# Side-chain requirements of a nanobody designed against Cupin

The target was Cupin, represented by this sequence: MEITIKQLDEKEFHKLGIKNWPIWEKEISKFSWNYENEEQCYFIEGDATVLAKGNIYKIKKGDFVIFPKGLSTRWVILEPVKKHYKM

The starting nanobody, numbered sequentially like the target, was: EVQLVESGGGLVKPGGSLRLSCAASGFTVSSYIMAWFRQAPGKEREFVSAIINSRHIAYADSVKGRFTISRDNAKNSLYLQMNSLRAEDTAVYYCAALYDRSRYVKDIYWGQGTLVTVSS

The two are predicted to dock like this:
Amino acid sequence: MEITIKQLDEKEFHKLGIKNWPIWEKEISKFSWNYENEEQCYFIEGDATVLAKGNIYKIKKGDFVIFPKGLSTRWVILEPVKKHYKM
Amino acid sequence: EVQLVESGGGLVKPGGSLRLSCAASGFTVSSYIMAWFRQAPGKEREFVSAIINSRHIAYADSVKGRFTISRDNAKNSLYLQMNSLRAEDTAVYYCAALYDRSRYVKDIYWGQGTLVTVSS
């Protein structure tokens, strides 16, 4: 059970229809989040560290991130996040 | 060569205290995200505490208020002060380090662990 972080090329980005996904924003903060469902995210802005299941994840602007179903996380937002997301 | 060596584990009664140490070599702790994780028997490894940088420290909800993470740059070491210990804190505790500019989970360095047993 791992968080996936990758960079999308232009073709992949358009194929997924990410521009039509809803947007989530969060200021500098720390919080816990449990993923009841898989969530796909494209980070428009931000800098965050996510701690989960024995791993440290660094997420920044331009990252495409998949949070698997059932994952418990601790988020540390270092610069305000704006992301598209799909559940 | 990067090495992380934990120490300070042991047997303690509920309500007691322990201080864990992690001596780092091969890198400077101030340039890394430094963290403690733990693994109880039969469970997956879980986050305990991290120093992300000089201004951002995080704790798991289950340990907040009882555990304090710190580091000593001069000794190149990371510490975990554990107070008000409970049976559910029983686990092998691991020191972890990730370079603050790294983008890859696979670049996390792990120590060998130190066992903490909280029992009557």
């Amino acid at each position: 059970m791992e968080i996936t972080i990758k960079q999308l090329d232009e073709k992949e980005f358009h194929k997924l229809g990410i521009k039509n996904w809803p947007i989530w924003e969060k200021e500098i903060s720390k919080f816990s989040w449990n993923y009841e469902n898989e969530e796909q995210c494209y980070f428009i802005e931000g800098d965050a560290t996510v701690l989960a299941k024995g791993n440290i994840y660094k997420i920044k602007k331009g990252d495409f991130v998949i949070f698997p179903k059932g994952l418990s996380t601790r988020w540390v937002i270092l610069e305000p996040v704006k992301k598209h997301y799909k559940m | 060569e990067v090495q992380l060596v934990e120490s300070g584990g042991g047997l303690v009664k509920p309500g007691g205290s322990l201080r864990l140490s992690c001596a780092a070599s091969g890198f400077t702790v101030s340039s890394y995200i430094m963290a403690w994780f733990r693994q109880a028997p039969g469970k997956e490894r879980e986050f305990v505490s991290a120093i992300i940088n000089s201004r951002h420290i995080a704790y798991a909800d289950s340990v907040k208020g009882r555990f304090t993470i710190s580091r000593d740059n001069a000794k190149n070491s990371l510490y975990l002060q554990m107070n008000s210990l409970r049976a559910e804190d029983t686990a092998v505790y691991y020191c972890a380090a990730l370079y603050d500019r790294s983008r890859y989970v696979k670049d996390i360095y792990w120590g060998q662990g130190t066992l903490v047993t909280v029992s009557s």

Everything said here about structure and binding was predicted by computation, not measured.

## CDR3 and the end of CDR2

The first trial, L98Y, left predicted affinity about the same. In the binder's CDR3, Leu98 had rested against target Ile56 and Lys58, whereas tyrosine kept only Ile56. Binder Tyr104 gained a contact with target Gln7, but binder Asp100 and Val105 lost their contacts. The starting design remained the running best.

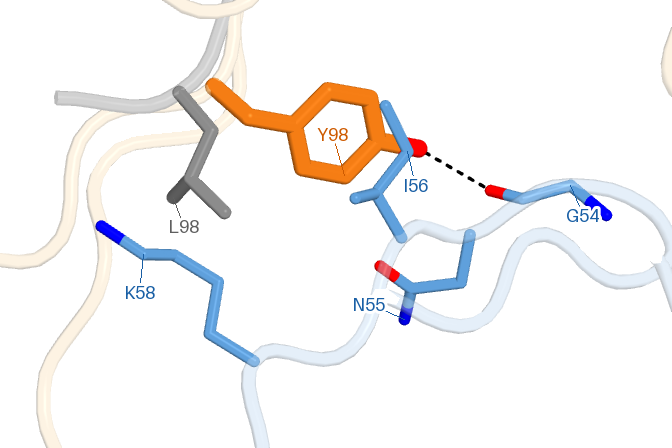
The L98Y swap is shown beside target Ile56 and Lys58, with the old side chain gray, the new one orange and target residues blue. These views use one predicted model apiece and draw its polar contacts as dashes; a bond that most other predictions lack is treated as absent in the text.

Together, the CDR2 swaps A58Y and Y59Q were expected to reduce affinity greatly. Binder Ala58 had only grazed target Leu51 and Val76, and binder Tyr59 had grazed target Arg74. The variant could not be placed reliably. Tyrosine may not fit where alanine did, but neither swap was tested alone.

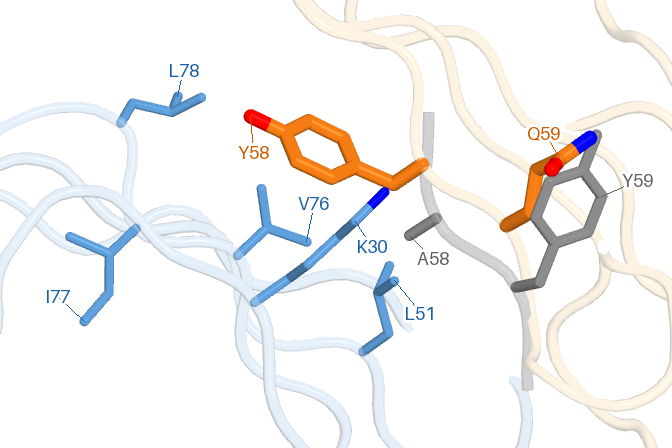
A58Y and Y59Q are shown with target Lys30, Leu51 and Val76.

With R103H in CDR3, predicted affinity was lower. Binder Arg103 had formed a salt bridge with target Asp63 and lain against target Lys60 despite their like charges. No dependable pose emerged with histidine, which is shorter and mostly neutral and probably could not sustain the bridge.

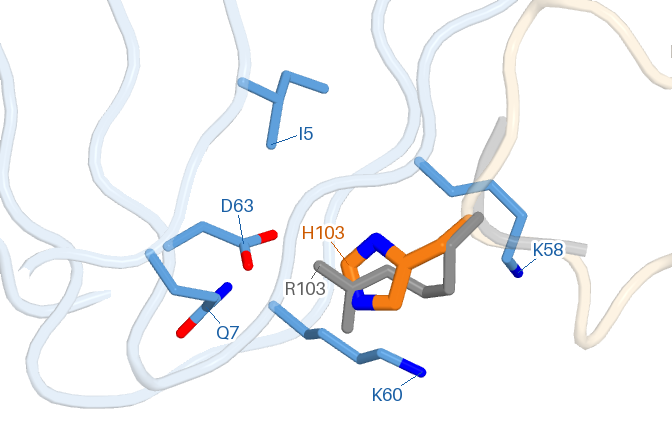
R103H is shown with target Lys58, Lys60 and Asp63.

The neighbouring swap, S102D, was expected to give a weaker binder. Binder Ser102 had brushed target Lys58, yet aspartate found no steady partner, even with that opposite charge nearby. These contacts do little to explain the decline.

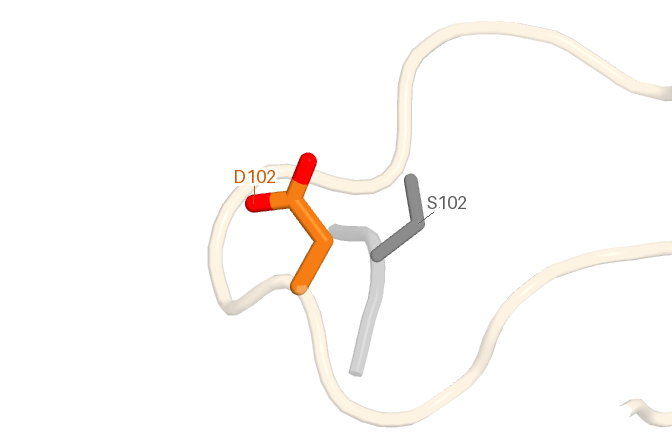
S102D is shown with no target residue near enough to draw.

Combining I57E in CDR2 with L98D left predicted affinity essentially unchanged, and the pair was not kept. Binder residue 57 retained its hydrogen bond to target Lys30, made through the binder's backbone. Binder Asp98 traded leucine's packing for a salt bridge with target Lys58, which binder Arg103 now also touched. The gains and losses may have cancelled.

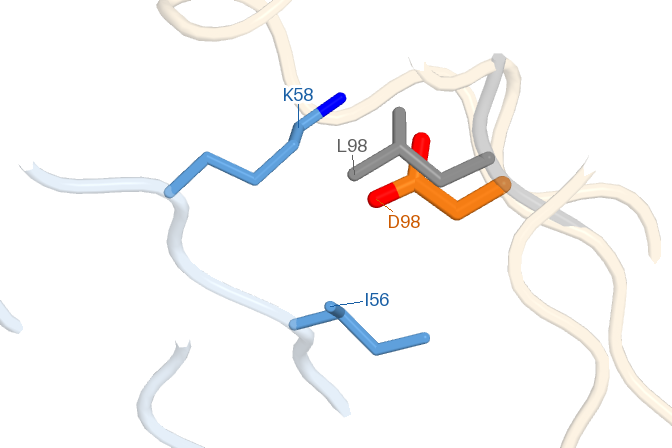
L98D is shown beside target Ile56 and Lys58.

## CDR1 and target Ile56

The trial of I33R with Y59L gave a much lower predicted affinity. Binder Ile33 in CDR1 had packed against target Ile56 and Lys58, while binder Tyr59 had scarcely reached the target. The new complex was uncertain. Arginine would plausibly be unwelcome beside a hydrophobic residue and a lysine, although its effect was not isolated.

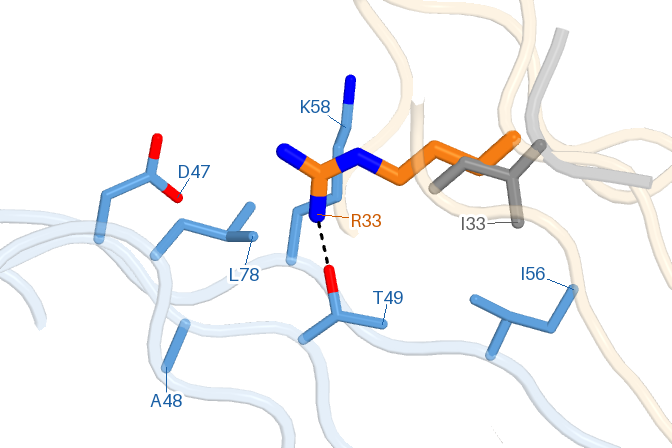
I33R is shown with target Thr49, Ile56 and Lys58.

Pairing I33F with R101Y in CDR3 was expected to reduce affinity. Phenylalanine kept binder position 33 hydrophobic, and binder Arg101 had made only glancing contact with target Lys58, but the variant had no well-defined pose. Either swap could have been responsible.

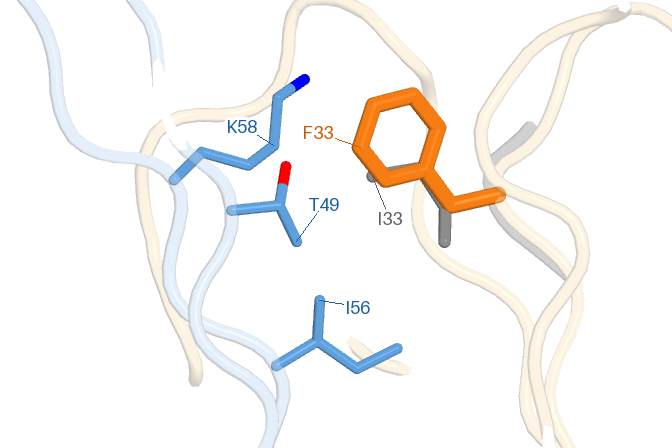
I33F is shown near target Thr49, Ile56 and Lys58.

Alone, I33W was expected to make a far weaker binder. Isoleucine's packing against target Ile56 and Lys58 gave way to an unreliable model. All three replacements at binder position 33 were larger than isoleucine, which suggests that space there was limited.

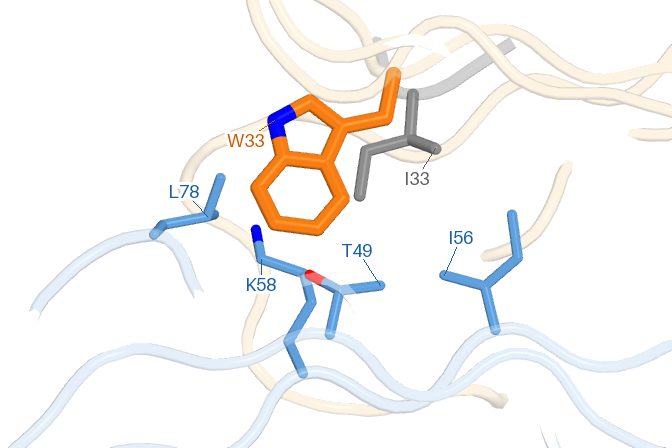
I33W is shown with target Thr49, Ile56, Lys58 and Leu78.

## CDR2 and CDR3 against the target's strands

For L98I with R103E, predicted affinity was much lower. The former contacts, binder Leu98 with target Ile56 and Lys58 and binder Arg103 with target Lys60 and Asp63, could not be followed in the uncertain model. Glutamate might repel target Asp63, though the altered branching at binder position 98 may also have mattered.

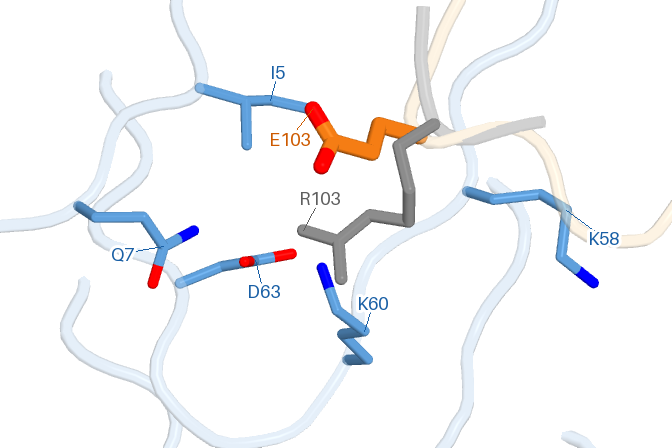
R103E is shown near target Lys58, Lys60 and Asp63.

The swaps I52T and D100F were jointly expected to reduce affinity sharply. In CDR2, binder Ile52 had covered target Thr49, Val76 and Leu78, and in CDR3 the backbone of binder Asp100 had bonded to target Lys58. No trustworthy pose was found. A smaller, polar threonine probably suits that largely hydrophobic patch poorly, but the two effects could not be separated.

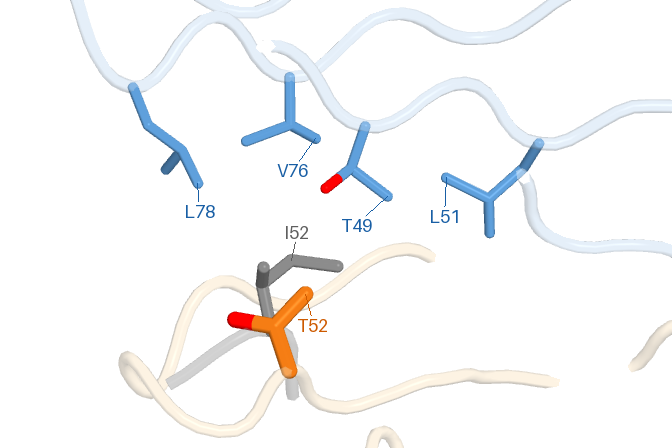
I52T is shown with target Thr49, Val76 and Leu78.

After I108Y in CDR3, predicted affinity was lower. Binder Ile108 had sat against target Asn55 and Ile56, and the tyrosine variant could not be positioned with confidence, perhaps because its ring needed more room.

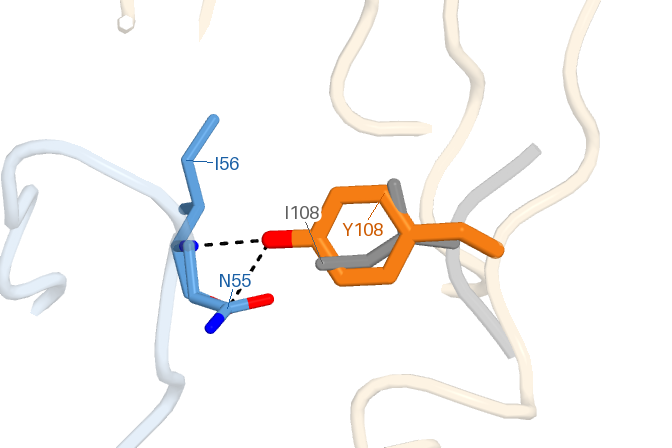
I108Y is shown beside target Asn55 and Ile56.

The CDR2 swap H56M was expected to enhance affinity, and this variant became the running best. Binder His56 had touched target Val76 and Leu78; methionine kept both and added target Lys30. Its flexible, nonpolar chain probably fitted better against these hydrophobic residues and the hydrocarbon part of the lysine.

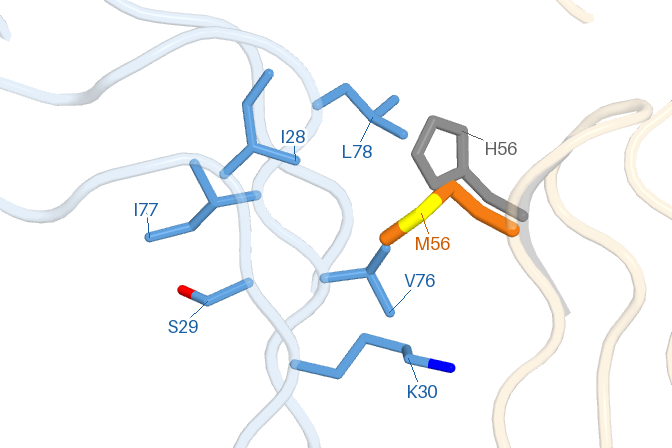
H56M is shown with target Lys30, Val76 and Leu78.

On that background, R103K was expected to yield a weaker binder. Lysine preserved the salt bridge with target Asp63 but leaned on target Lys58 instead of Lys60. A positive charge alone was apparently not enough to replace arginine.

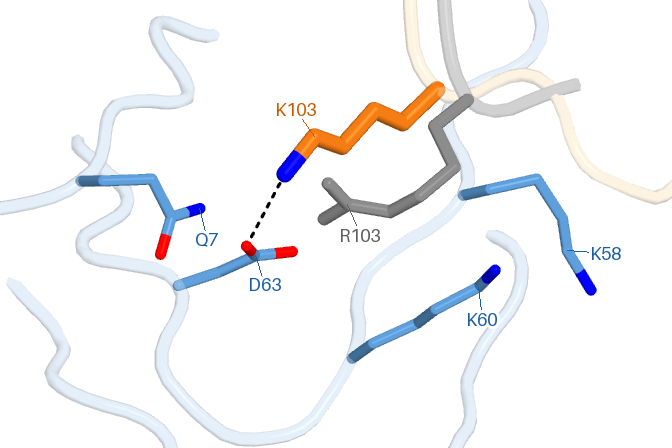
R103K is shown with target Lys58, Lys60 and Asp63.

## CDR1 and CDR3 near target residues 56 to 63

Predicted affinity was far lower with A35Y in CDR1. Binder Ala35 had only just reached target Ile56, and the variant had no reliable pose. Slight contact need not mean spare room, and the large ring may have crowded the interface.

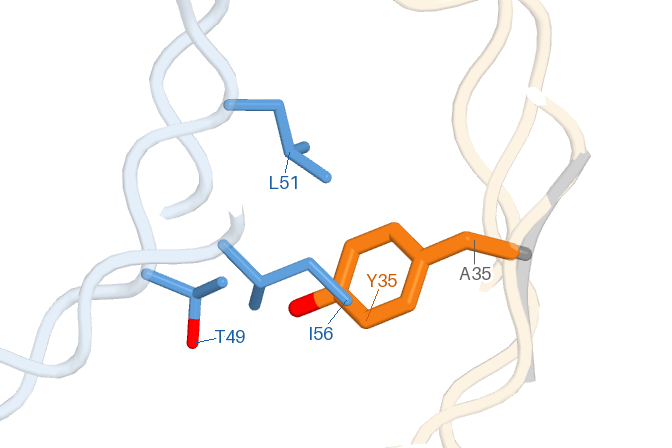
The A35Y variant is laid onto the earlier design's pose, with target Thr49, Leu51 and Ile56.

The swap R103Y was expected to reduce affinity. Tyrosine touched target Ile5, Lys60 and Asp63 and hydrogen-bonded to target Gln7 and Asp63. This broader set of contacts seemingly did not compensate for losing arginine's salt bridge.

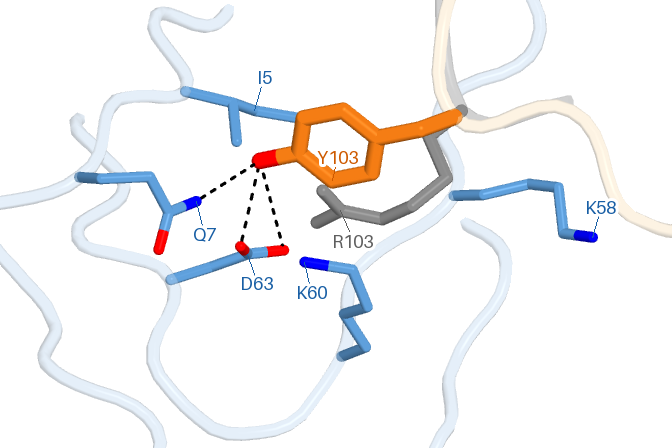
R103Y is shown with target Ile5, Gln7, Lys60 and Asp63.

A variant carrying I57W and R103W was expected to be a weaker binder. Binder residue 57 again kept its backbone bond to target Lys30. Binder Trp103 lay against target Lys60 without a salt bridge, and binder Val105 lost its hold on target Asn55 and Tyr57. The losses lay in CDR3, although a cost from I57W could not be excluded.

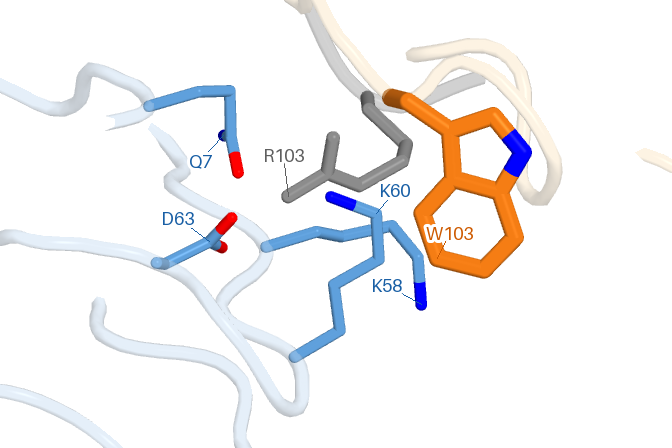
R103W is shown near target Gln7, Lys60 and Asp63.

## Around target Lys58 and Leu78

Together, N53Y in CDR2 and D100R in CDR3 were expected to enhance affinity greatly, and both joined H56M in the running best. Binder Asn53 had hardly touched target Leu78, whereas the longer tyrosine hydrogen-bonded to target Lys58. Binder residue 100 kept its backbone bond to the same lysine. Elsewhere, binder Arg45 gained a hydrogen bond to target Asn55, and binder Arg55 packed against target Leu78 and bonded to its backbone. The benefit may thus have been spread across the interface, and neither swap could be credited alone.

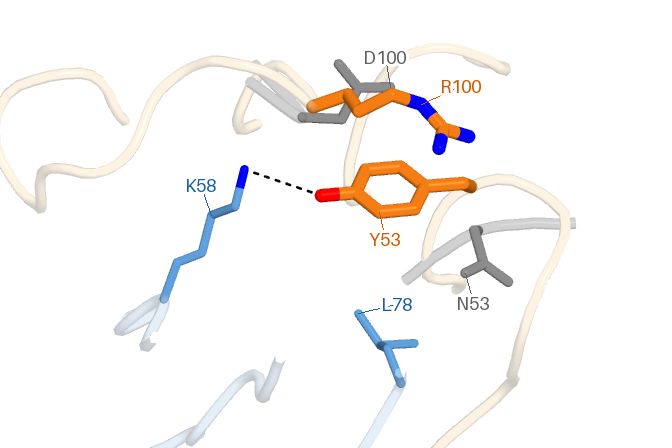
D100R and N53Y are shown with target Lys58 and Leu78.

With the reversion M56H and the swap L98Y, predicted affinity was much lower. Binder Met56 by then spanned target Ile28, Ser29, Lys30, Val76 and Leu78, of which histidine retained only Leu78. Binder Tyr98 kept leucine's partners, but binder Arg45 and Arg55 lost their new hydrogen bonds, and binder Ile33 lost contact with target Lys58. The reversion was the likelier cause, since L98Y alone had changed little, albeit in the starting design.

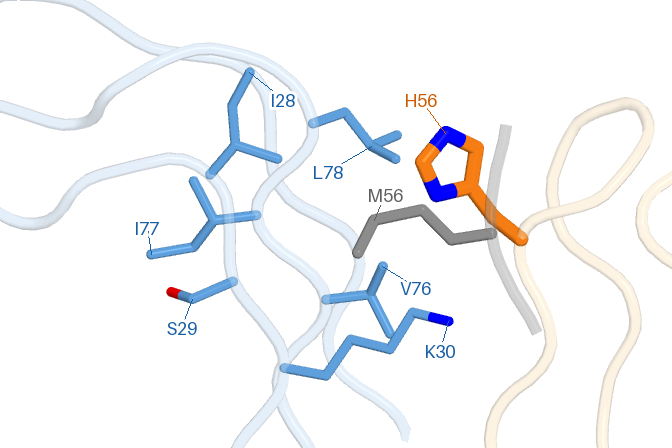
M56H is shown with target Ile28, Ser29, Lys30, Val76 and Leu78.

The CDR2 swap I52V was expected to reduce affinity. Valine, one carbon smaller, still met target Val76 and Leu78 but no longer reached Thr49. Binder Tyr53 gained contact with target Leu78, while the backbone bond between binder Arg45 and target Gly54 disappeared. As with I52T, the result suggests that this patch needed isoleucine's full reach.

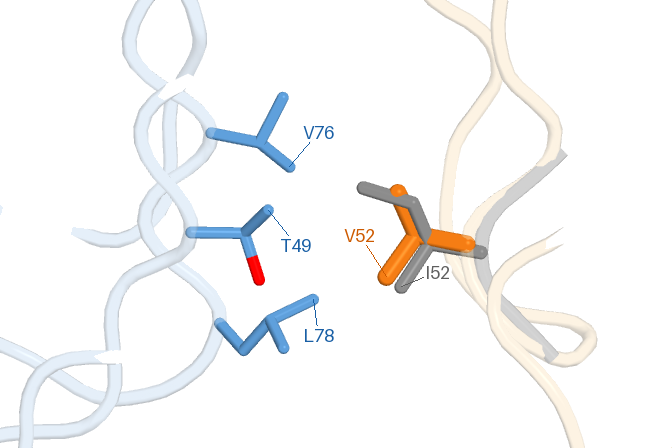
I52V is shown beside target Thr49, Val76 and Leu78.

## The interface as a whole

The best design overall carried N53Y, H56M and D100R. Its interface was modelled with confidence, and it was expected to be a far stronger binder than the starting nanobody.

Its sequence was: EVQLVESGGGLVKPGGSLRLSCAASGFTVSSYIMAWFRQAPGKEREFVSAIIYSRMIAYADSVKGRFTISRDNAKNSLYLQMNSLRAEDTAVYYCAALYRRSRYVKDIYWGQGTLVTVSS

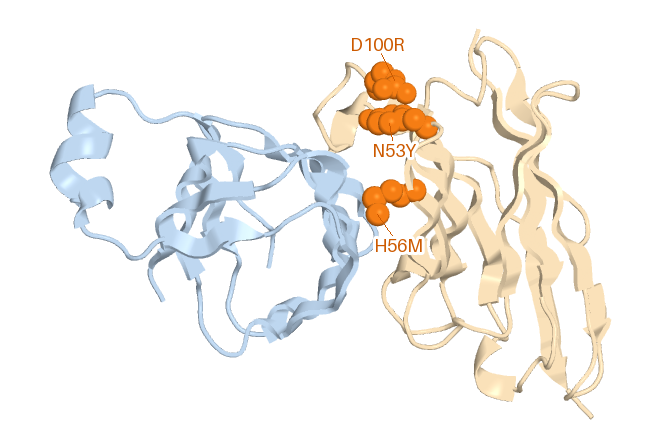
The final complex is shown with the target pale blue, the binder pale orange and the side chains that differ from the start as orange spheres.

The predictions favored closely fitted aliphatic side chains on two target patches. Binder Ile52 and Met56 covered target Val76 and Leu78, while binder Ile33, Leu98 and Ile108 met target Ile56, with position 98 appearing the most tolerant. Framework residues, never varied, extended the interface: binder Phe37 and Phe47 added packing, Arg45 added hydrogen bonds, and Glu44 and Asp61 formed salt bridges with target Lys53 and Arg74, respectively.

Among polar contacts, the predictions favored binder Tyr53 and Arg100 as a pair, with target Lys58 held by the tyrosine and the CDR3 backbone. They also favored arginine at binder position 103, the only residue modelled as both forming a salt bridge with target Asp63 and packing against Lys60. They argued against replacing that arginine, and against bulky residues at binder positions 33, 35 and 108, a smaller residue at 52, histidine at 56 and aspartate at 102.